# Fitting a Minibinder to a GCN5-Related N-Acetyltransferase

The surface covered by this binder was a patch of helix and loop, rich in acidic and aromatic side chains, on a GCN5-related N-acetyltransferase from Eubacteriales. The 81-residue minibinder met it mainly through its fourth helix and the tail that followed.

Target sequence: MEPVILRPFTVNDLPILKKWLYQDYILRWFEHPESWLGEAENKNGEFDFIHHFIVMDGGIPIGFCQYYDCYFAQEEWYEITSPGVTFSIDYLIGEPGCLRMGLGKAIIGELGRMVLEDAHGGEIIVQPDTKNKASCGVLEAAGYRFCEKQGYYYKELAAPSA

Starting binder: VSAESLRRGVEKLFAKHPDYRAQGDQILAALDRIAEASGDGEIEYGELLTLMAIAKEILADNPELYRQLLHKLHRQFRRPR

Predicted complex (target, then binder):
């Protein structure tokens, strides 16, 4: 299996991200494409806590992903009171011909490595729509566990703080 | 995104900032007017941007509070159904 390469997103990538977000199989789960585009467009300003990437396969852009510190995002599905500890991630595979097993797990794995090694995070939490069986299955294959009390998936990152 | 969900986000943030209660009430009033004009209690992303432009002016003396409000409301437009 070839390694997945994540390169930093730039504003020159906005057109391909827009193309991907409006494809039916992505739009059904990634509601409000304009909000996703607005966050990416303002990555050096109001949304600078979000780290965006283009997923590359053999030099060809095939997807988009990100990680962010949950403390700054202030989403309603969790309560995080300390920065630098709990992160979340998102990804999409934008080219339909690249919807193959292993890519999602590889993307999630590399995002986890970045959160641990670059951002020094301790855990990742994710709340996909429970009807999105593909996303849930990829998270489970990547070692995420579902927390019934909280209603989201979580994974503690490998390097202990001690 | 429902106007009620956005209203709760505003209320939750400004509960932590009692010195800005009057500004929070002004922002809620603007949200209520936008929601009334929509007619179905749903706020589209363009209407959020209108609200945020109003909020930026109301919170001109506290850019950090404006930014926290922006994050809290904007992120509601990303949740999958």
């Amino acid at each position: 299996m070839e390694p997945v390469i994540l390169r930093p997103f730039t504003v020159n990538d906005l057109p391909i991200l827009k193309k991907w977000l409006y494809q039916d199989y992505i739009l059904r789960w990634f509601e409000h494409p304009e909000s996703w585009l607005g966050e990416a467009e303002n990555k050096n300003g109001e949304f600078d806590f979000i780290h965006h990437f283009i997923v590359m396969d053999g030099g060809i852009p095939i997807g988009f992903c990100q990680y962010y510190d949950c403390y700054f995002a202030q989403e309603e599905w969790y309560e995080i009171t300390s920065p630098g500890v709990t992160f979340s991630i998102d990804y999409l595979i934008g080219e339909p011909g690249c919807l193959r097993m292993g890519l999602g797990k590889a993307i999630i794995g590399e995002l986890g490595r970045m959160v641990l090694e670059d951002a020094h995070g301790g855990e990742i939490i994710v709340q996909p729509d429970t009807k999105n069986k593909a996303s849930c299955g990829v998270l489970e294959a990547a070692g995420y566990r579902f927390c019934e009390k909280q209603g989201y998936y979580y994974k503690e990152l490998a390097a202990p703080s001690a | 995104v429902s106007a009620e969900s956005l209203r709760r986000g505003v209320e939750k943030l400004f509960a932590k900032h009692p010195d800005y209660r009057a500004q929070g009430d002004q922002i809620l009033a603007a949200l209520d007017r936008i929601a009334e004009a929509s007619g179905d209690g749903e706020i589209e992303y363009g209407e959020l941007l209108t609200l945020m432009a109003i909020a930026k002016e109301i919170l001109a003396d506290n850019p950090e509070l404006y930014r926290q409000l922006l994050h809290k409301l904007h992120r509601q437009f990303r949740r999958p159904r």

All structures and effects on binding described here were computed, and none was measured. Each candidate was made from, and compared with, the template, meaning the best design up to that point. Edited residues always belong to the binder.

## 1. Leu70→Ala and Arg79→Leu

Leu70, in helix 4, rested against target Glu46 and Phe47, while Arg79, in the tail, grazed target Glu31. With alanine and leucine in their places, the candidate underperformed in silico. Ala70 only brushed Phe47, Leu79 made glancing contacts, and binder His74 lost its hydrogen bond to target Glu39. Thinner packing at position 70 may have contributed, though the edits were not separated.

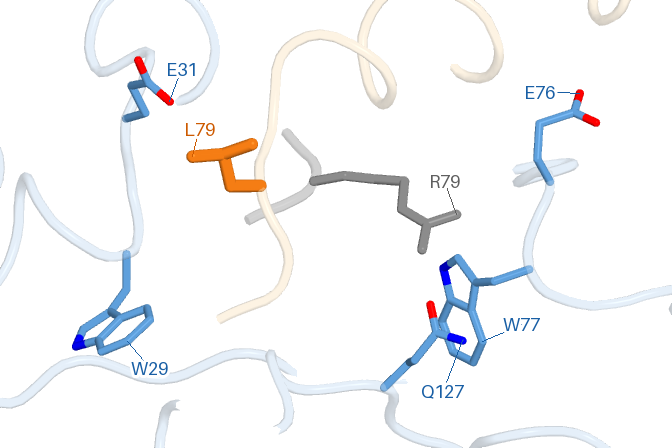
Arg79→Leu near target Trp29 and Glu31, with the old side chain in gray, the new one in orange and target residues in blue. Each close-up shows one of several predicted models, with close polar atoms joined by dashes; the description keeps to bonds found in a majority of the models.

## 2. Tyr45→Asp

Tyr45 reached from helix 3 to lie against target Glu34 and Ser35. Aspartate there made the binder less likely to bind, by the model. No reliable docking emerged, plausibly because a short, negative side chain gave up packing and faced the like charge of Glu34.

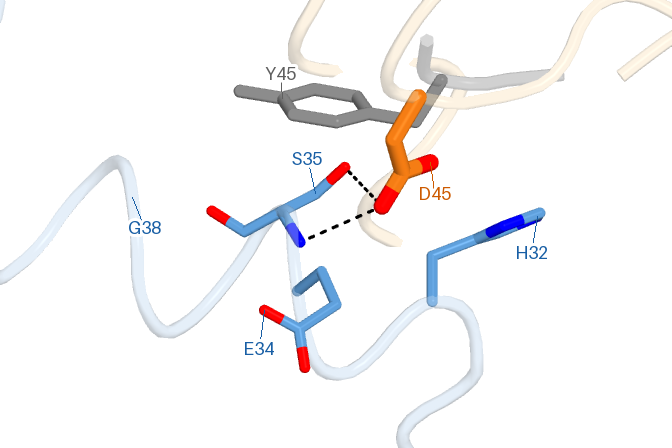
Tyr45→Asp beside target Glu34 and Ser35.

## 3. Gln68→Lys and Leu70→Tyr

Gln68 had no lasting contact with the target, whereas Leu70 leaned on target Glu46 and Phe47. The double edit was predicted to destabilize the complex, and the binder could not be placed with confidence. Tyrosine may have been too bulky for the leucine's space, but the lysine could not be ruled out.

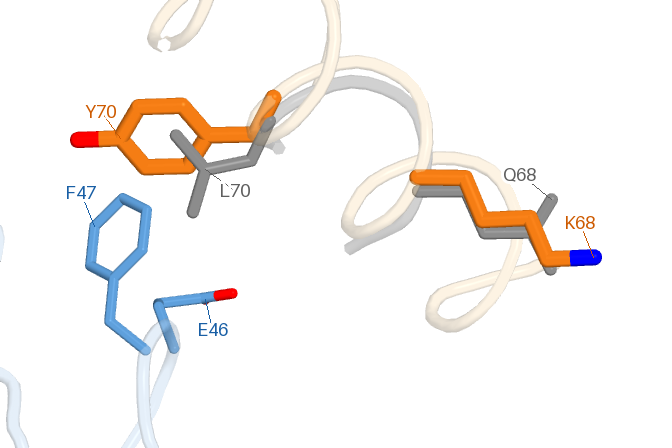
Leu70→Tyr and Gln68→Lys, with target Glu46 and Phe47.

## 4. Tyr45→Leu and Arg79→His

Tyr45 covered target Glu34 and Ser35, and Arg79 skimmed target Glu31. This candidate performed about as well as the template in silico, so the template stayed. Leu45 kept both contacts and His79 remained peripheral, suggesting that position 45 did not require an aromatic ring.

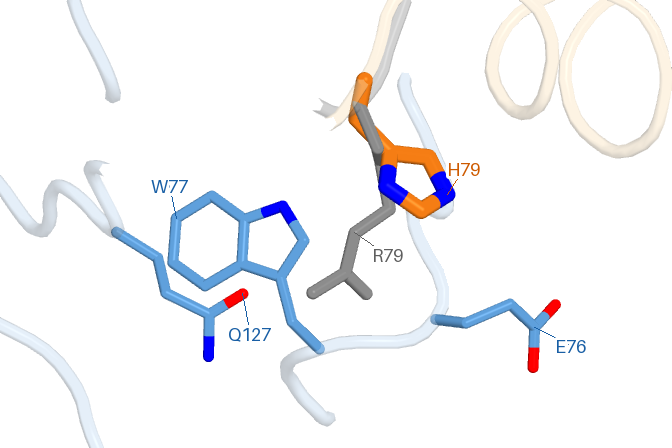
Arg79→His with target Glu76, Trp77 and Gln127.

## 5. Tyr45→Met and Arg79→Ser

The same residues, Tyr45 against target Glu34 and Ser35 and Arg79 at the edge of Glu31, became methionine and serine. Predicted binding was essentially unchanged, and neither edit was kept. Met45 retained only Ser35, while binder Arg67 gained a salt bridge to target Glu46. Another nonpolar side chain apparently sufficed at position 45.

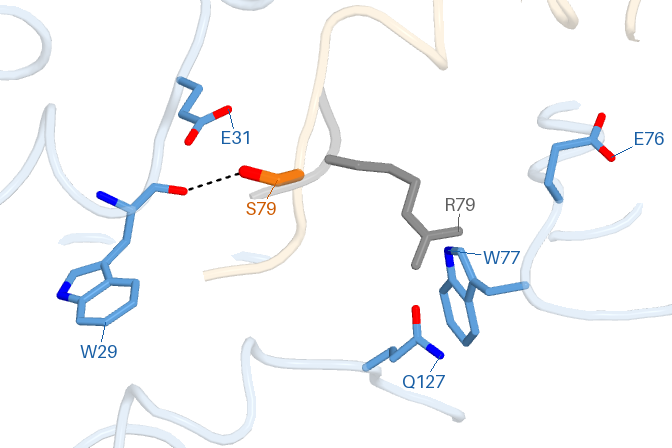
Arg79→Ser near target Trp29 and Glu31.

## 6. Arg78→Asn

Arg78, just past helix 4, lay against target Trp36 and formed salt bridges with target Glu39 and Asp90. The asparagine candidate outperformed the template by a wide margin in silico and replaced it.

Asn78 hydrogen-bonded to target Ser35 and Glu39 and nestled against both, as well as Trp36. Elsewhere, binder Arg67 paired with target Glu46 and binder Lys72 reached the backbone of target Gln74, although binder His74 lost its bond to Glu39. A compact polar residue probably let the tail sit closer. Even on an acidic surface, fit can matter more than charge.

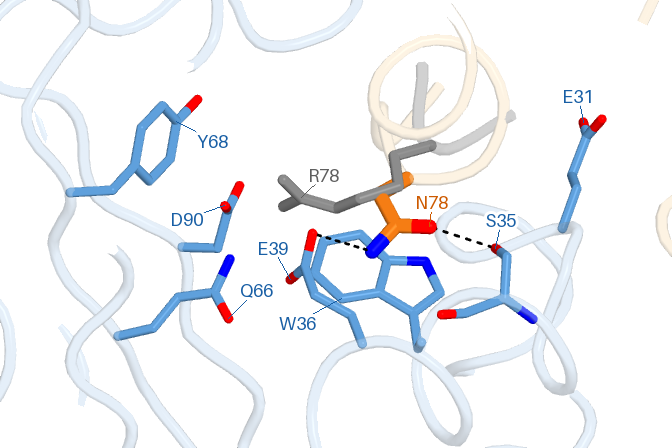
Arg78→Asn among target Ser35, Trp36, Glu39 and Asp90.

## 7. His74→Pro and Phe77→His

His74 contacted target Ser35, Glu39 and Phe47. Phe77 lay against target His32 and Ser35, with a backbone hydrogen bond to the latter. The candidate was far less likely to bind, by the model, and had no dependable binding position. Proline lacks the amide hydrogen needed within a helix, so distortion of helix 4 was a likely cause, with the share of His77 unknown.

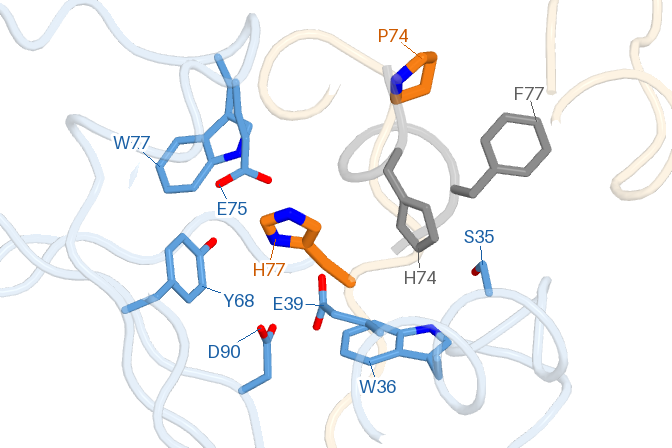
His74→Pro and Phe77→His, laid onto the earlier design's pose, near target Ser35, Trp36 and Glu39.

## 8. Tyr66→Glu and Phe77→Met

Tyr66, in helix 4, just reached target Glu46, and Phe77 rested on target His32 and Ser35. Together the edits were predicted to destabilize the complex. Glu66 found no steady partner, and Met77 kept the packing but lost the backbone hydrogen bond. Adding negative charge near an acidic loop may also have been costly.

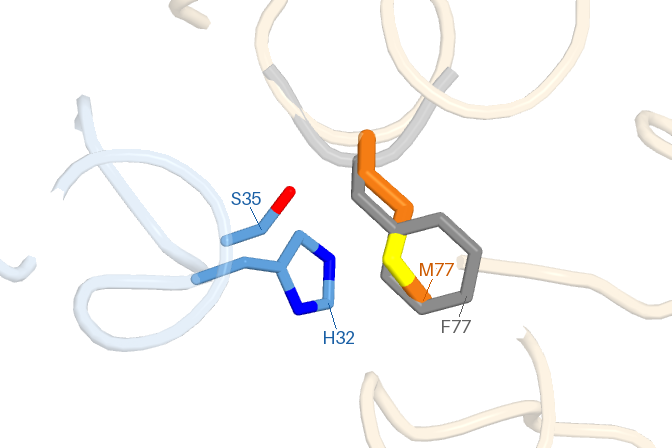
Phe77→Met beside target His32 and Ser35.

## 9. Tyr45→Phe and Leu70→Met

Tyr45 sat against target Glu34 and Ser35, and Leu70 against target Glu46 and Phe47. The candidate underperformed severely in silico. Yet both new side chains kept those partners, and binder His74 merely traded packing against target Glu39 for a hydrogen bond to the Ser35 backbone. The contacts did not explain so large a drop.

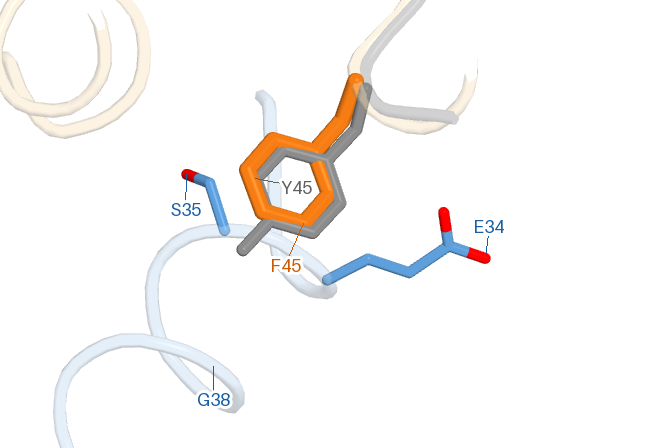
Tyr45→Phe beside target Glu34 and Ser35.

## 10. Asn78→Thr and Pro80→Ala

Asn78 hydrogen-bonded to target Ser35 and Glu39 beside Trp36, while Pro80 touched target Phe30, Trp36 and Asp90. The pair of edits was predicted to stabilize the complex, and both entered the template. Thr78 preserved the hydrogen bonds, Ala80 kept the aromatic neighbors but left Asp90, and binder Arg75 settled against Glu39. Smaller residues may have eased the tail's fit, though neither edit could be credited alone.

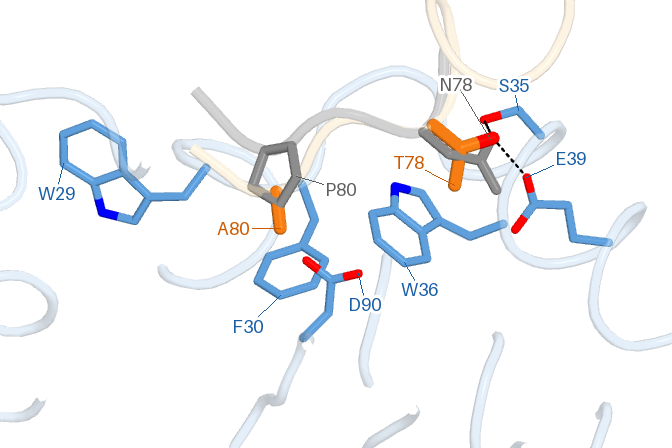
Asn78→Thr and Pro80→Ala with target Phe30, Ser35, Trp36 and Glu39.

## 11. Asp40→Asn and Thr78→Ser

Asp40 lay in a loop with no persistent target contact, and Thr78 bonded to target Ser35 and Glu39 while touching Trp36. This candidate was more likely to bind, by the model, and became the template. Ser78 kept both hydrogen bonds with less packing, and binder His74 gained one to Ser35. Asn40 stayed clear of the target. Either the smaller serine or the removal of a negative charge could have helped.

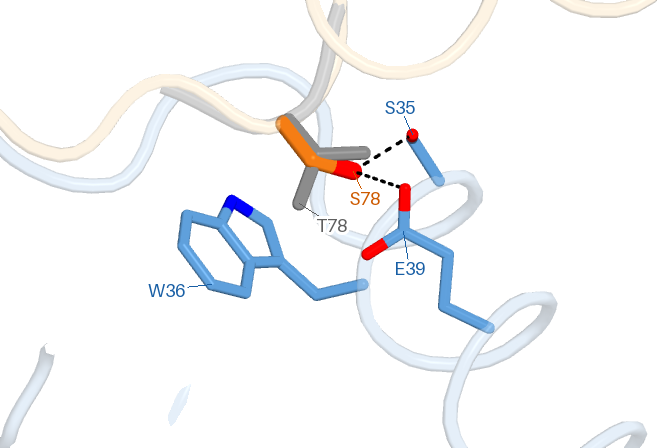
Thr78→Ser with target Ser35, Trp36 and Glu39.

## 12. Phe77→Tyr

Phe77 now leaned only on target His32. Tyrosine left the predicted stability about level and was not adopted. Its ring kept that contact, and a few contacts elsewhere lapsed. The added hydroxyl found no partner, so it seemed to offer nothing.

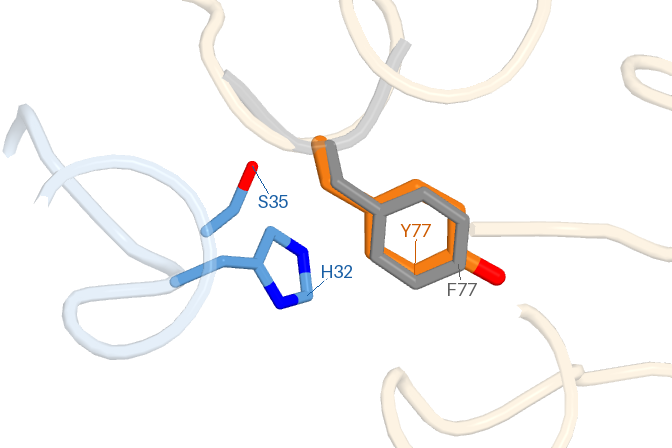
Phe77→Tyr beside target His32 and Ser35.

## 13. Val1→Asn and Arg75→Tyr

Val1 touched target His32. Arg75, in helix 4, formed salt bridges with target Glu39, Glu75 and Asp90, hydrogen-bonded to target Tyr68 and lay against target Ala73. The model rated this candidate much less likely to bind. Asn1 lost its contact, and Tyr75 packed among target Glu39, Phe49, Ala73 and Glu75 without any of the arginine's polar bonds. Leaving that acidic cluster without a positive partner was the likelier cause, although the edits came together.

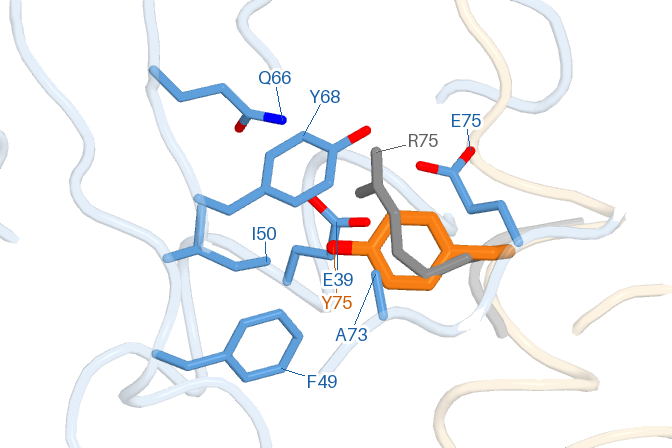
Arg75→Tyr among target Glu39, Phe49, Tyr68 and Glu75.

## 14. Tyr66→Met and Arg79→Glu

Tyr66 brushed target Glu46, and Arg79 by now hydrogen-bonded to target Gln127. In silico, the candidate underperformed. Met66 made no stable contact, Glu79 only skimmed target Trp29, Phe30, Glu31 and Trp36, and binder Arg67 lost its hold on target Glu46 and Asp48. Arg67 had perhaps depended on the neighboring tyrosine, and the new negative charge may have suited this surface poorly.

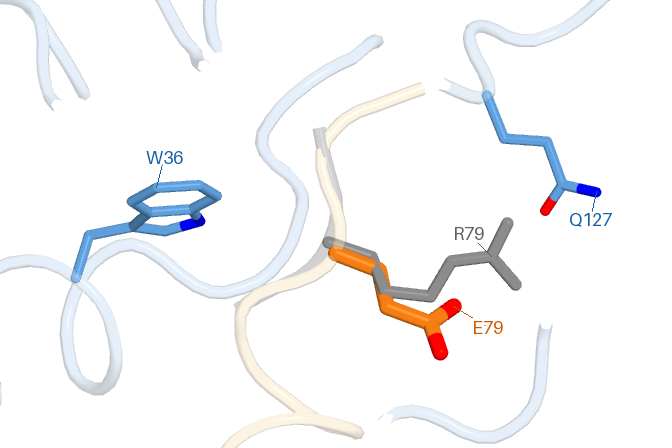
Arg79→Glu with target Trp36 and Gln127.

## 15. His71→Glu

His71, in helix 4, hydrogen-bonded to the backbones of target Glu46 and Phe72 and fitted against target Phe47 and Phe49. Glutamate was predicted to destabilize the complex greatly, and no trustworthy bound arrangement was found. A carboxylate cannot donate hydrogen bonds to backbone carbonyls, and its charge was probably unwelcome between aromatic rings in an acidic loop.

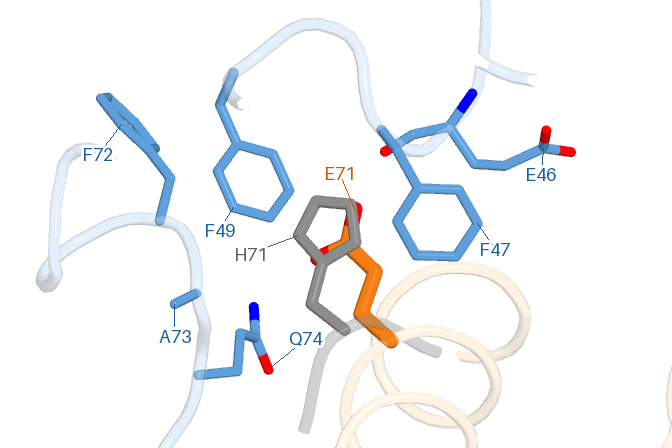
His71→Glu among target Glu46, Phe47, Phe49 and Phe72.

## 16. His74→Val and Arg75→Lys

His74 hydrogen-bonded to target Ser35 and Glu39 and touched Phe47, while Arg75 bridged target Glu39, Glu75 and Asp90. The candidate roughly matched the template in silico and was set aside. Val74 kept packing against Glu39 and Phe47, and Lys75 retained the Glu39 salt bridge. Packing at position 74 and a positive charge at 75 apparently mattered more than the full polar network.

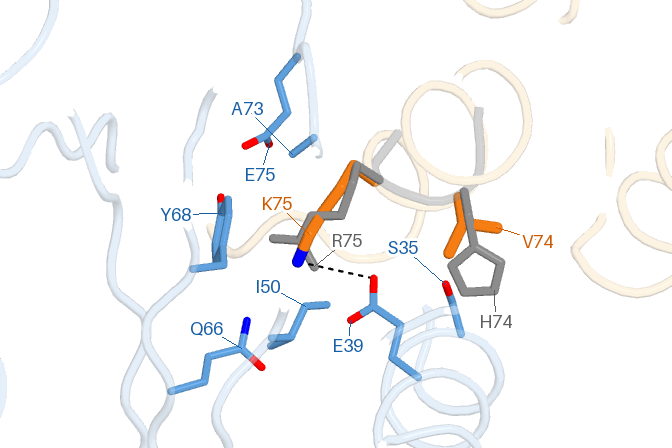
His74→Val and Arg75→Lys with target Ser35, Glu39, Tyr68 and Glu75.

## 17. His71→Tyr

His71 linked the backbones of target Glu46 and Phe72, next to target Phe47 and Phe49. With tyrosine, the binder was less likely to bind, by the model. Tyr71 packed against all four residues but hydrogen-bonded only to Glu46. Extra bulk seemingly could not replace histidine's ability to bridge both backbones.

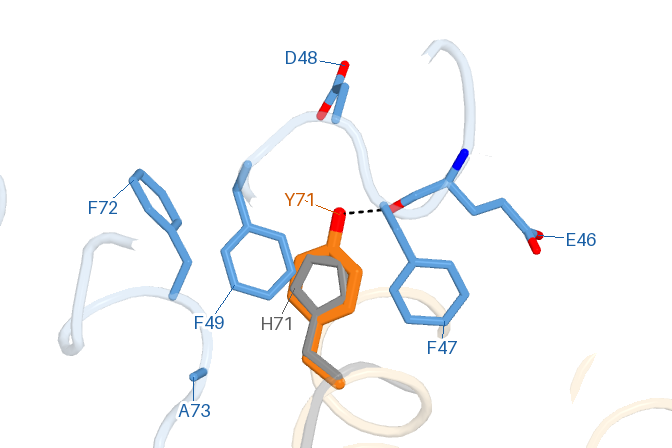
His71→Tyr among target Glu46, Phe47, Phe49 and Phe72.

## The final design

Candidate 11 was the best overall, carrying Asp40→Asn, Arg78→Ser and Pro80→Ala relative to the start. It far outperformed the starting binder in silico, and its interface was predicted with confidence.

Final binder: VSAESLRRGVEKLFAKHPDYRAQGDQILAALDRIAEASGNGEIEYGELLTLMAIAKEILADNPELYRQLLHKLHRQFSRAR

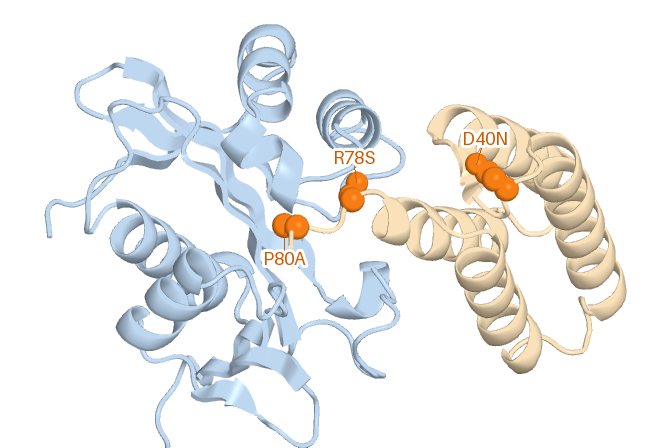
The whole final complex, with the target in pale blue, the binder in pale orange and the side chains that differ from the start as orange spheres.

## What this target wants from a binder

The predictions favored an intact helix 4 carrying the interface: histidine at 71 to bridge the backbones of target Glu46 and Phe72, and a positive residue at 75 facing target Glu39. Leucine at 70 and histidine or valine at 74 covered target Phe47, while binder Arg67 paired with target Asp48.

In the tail, the model preferred a small, neutral hydrogen-bonding residue at 78 for target Ser35 and Glu39, with alanine at 80 fitting beside target Phe30 and Trp36. Position 77 accepted either phenylalanine or tyrosine, and position 45 tolerated leucine or methionine in place of tyrosine.

The predictions argued against acidic residues at 45 and 71 and, less directly because those edits were paired, at 66 and 79. The same caution applied to proline at 74, loss of charge at 75, and replacement of Leu70 or Tyr66.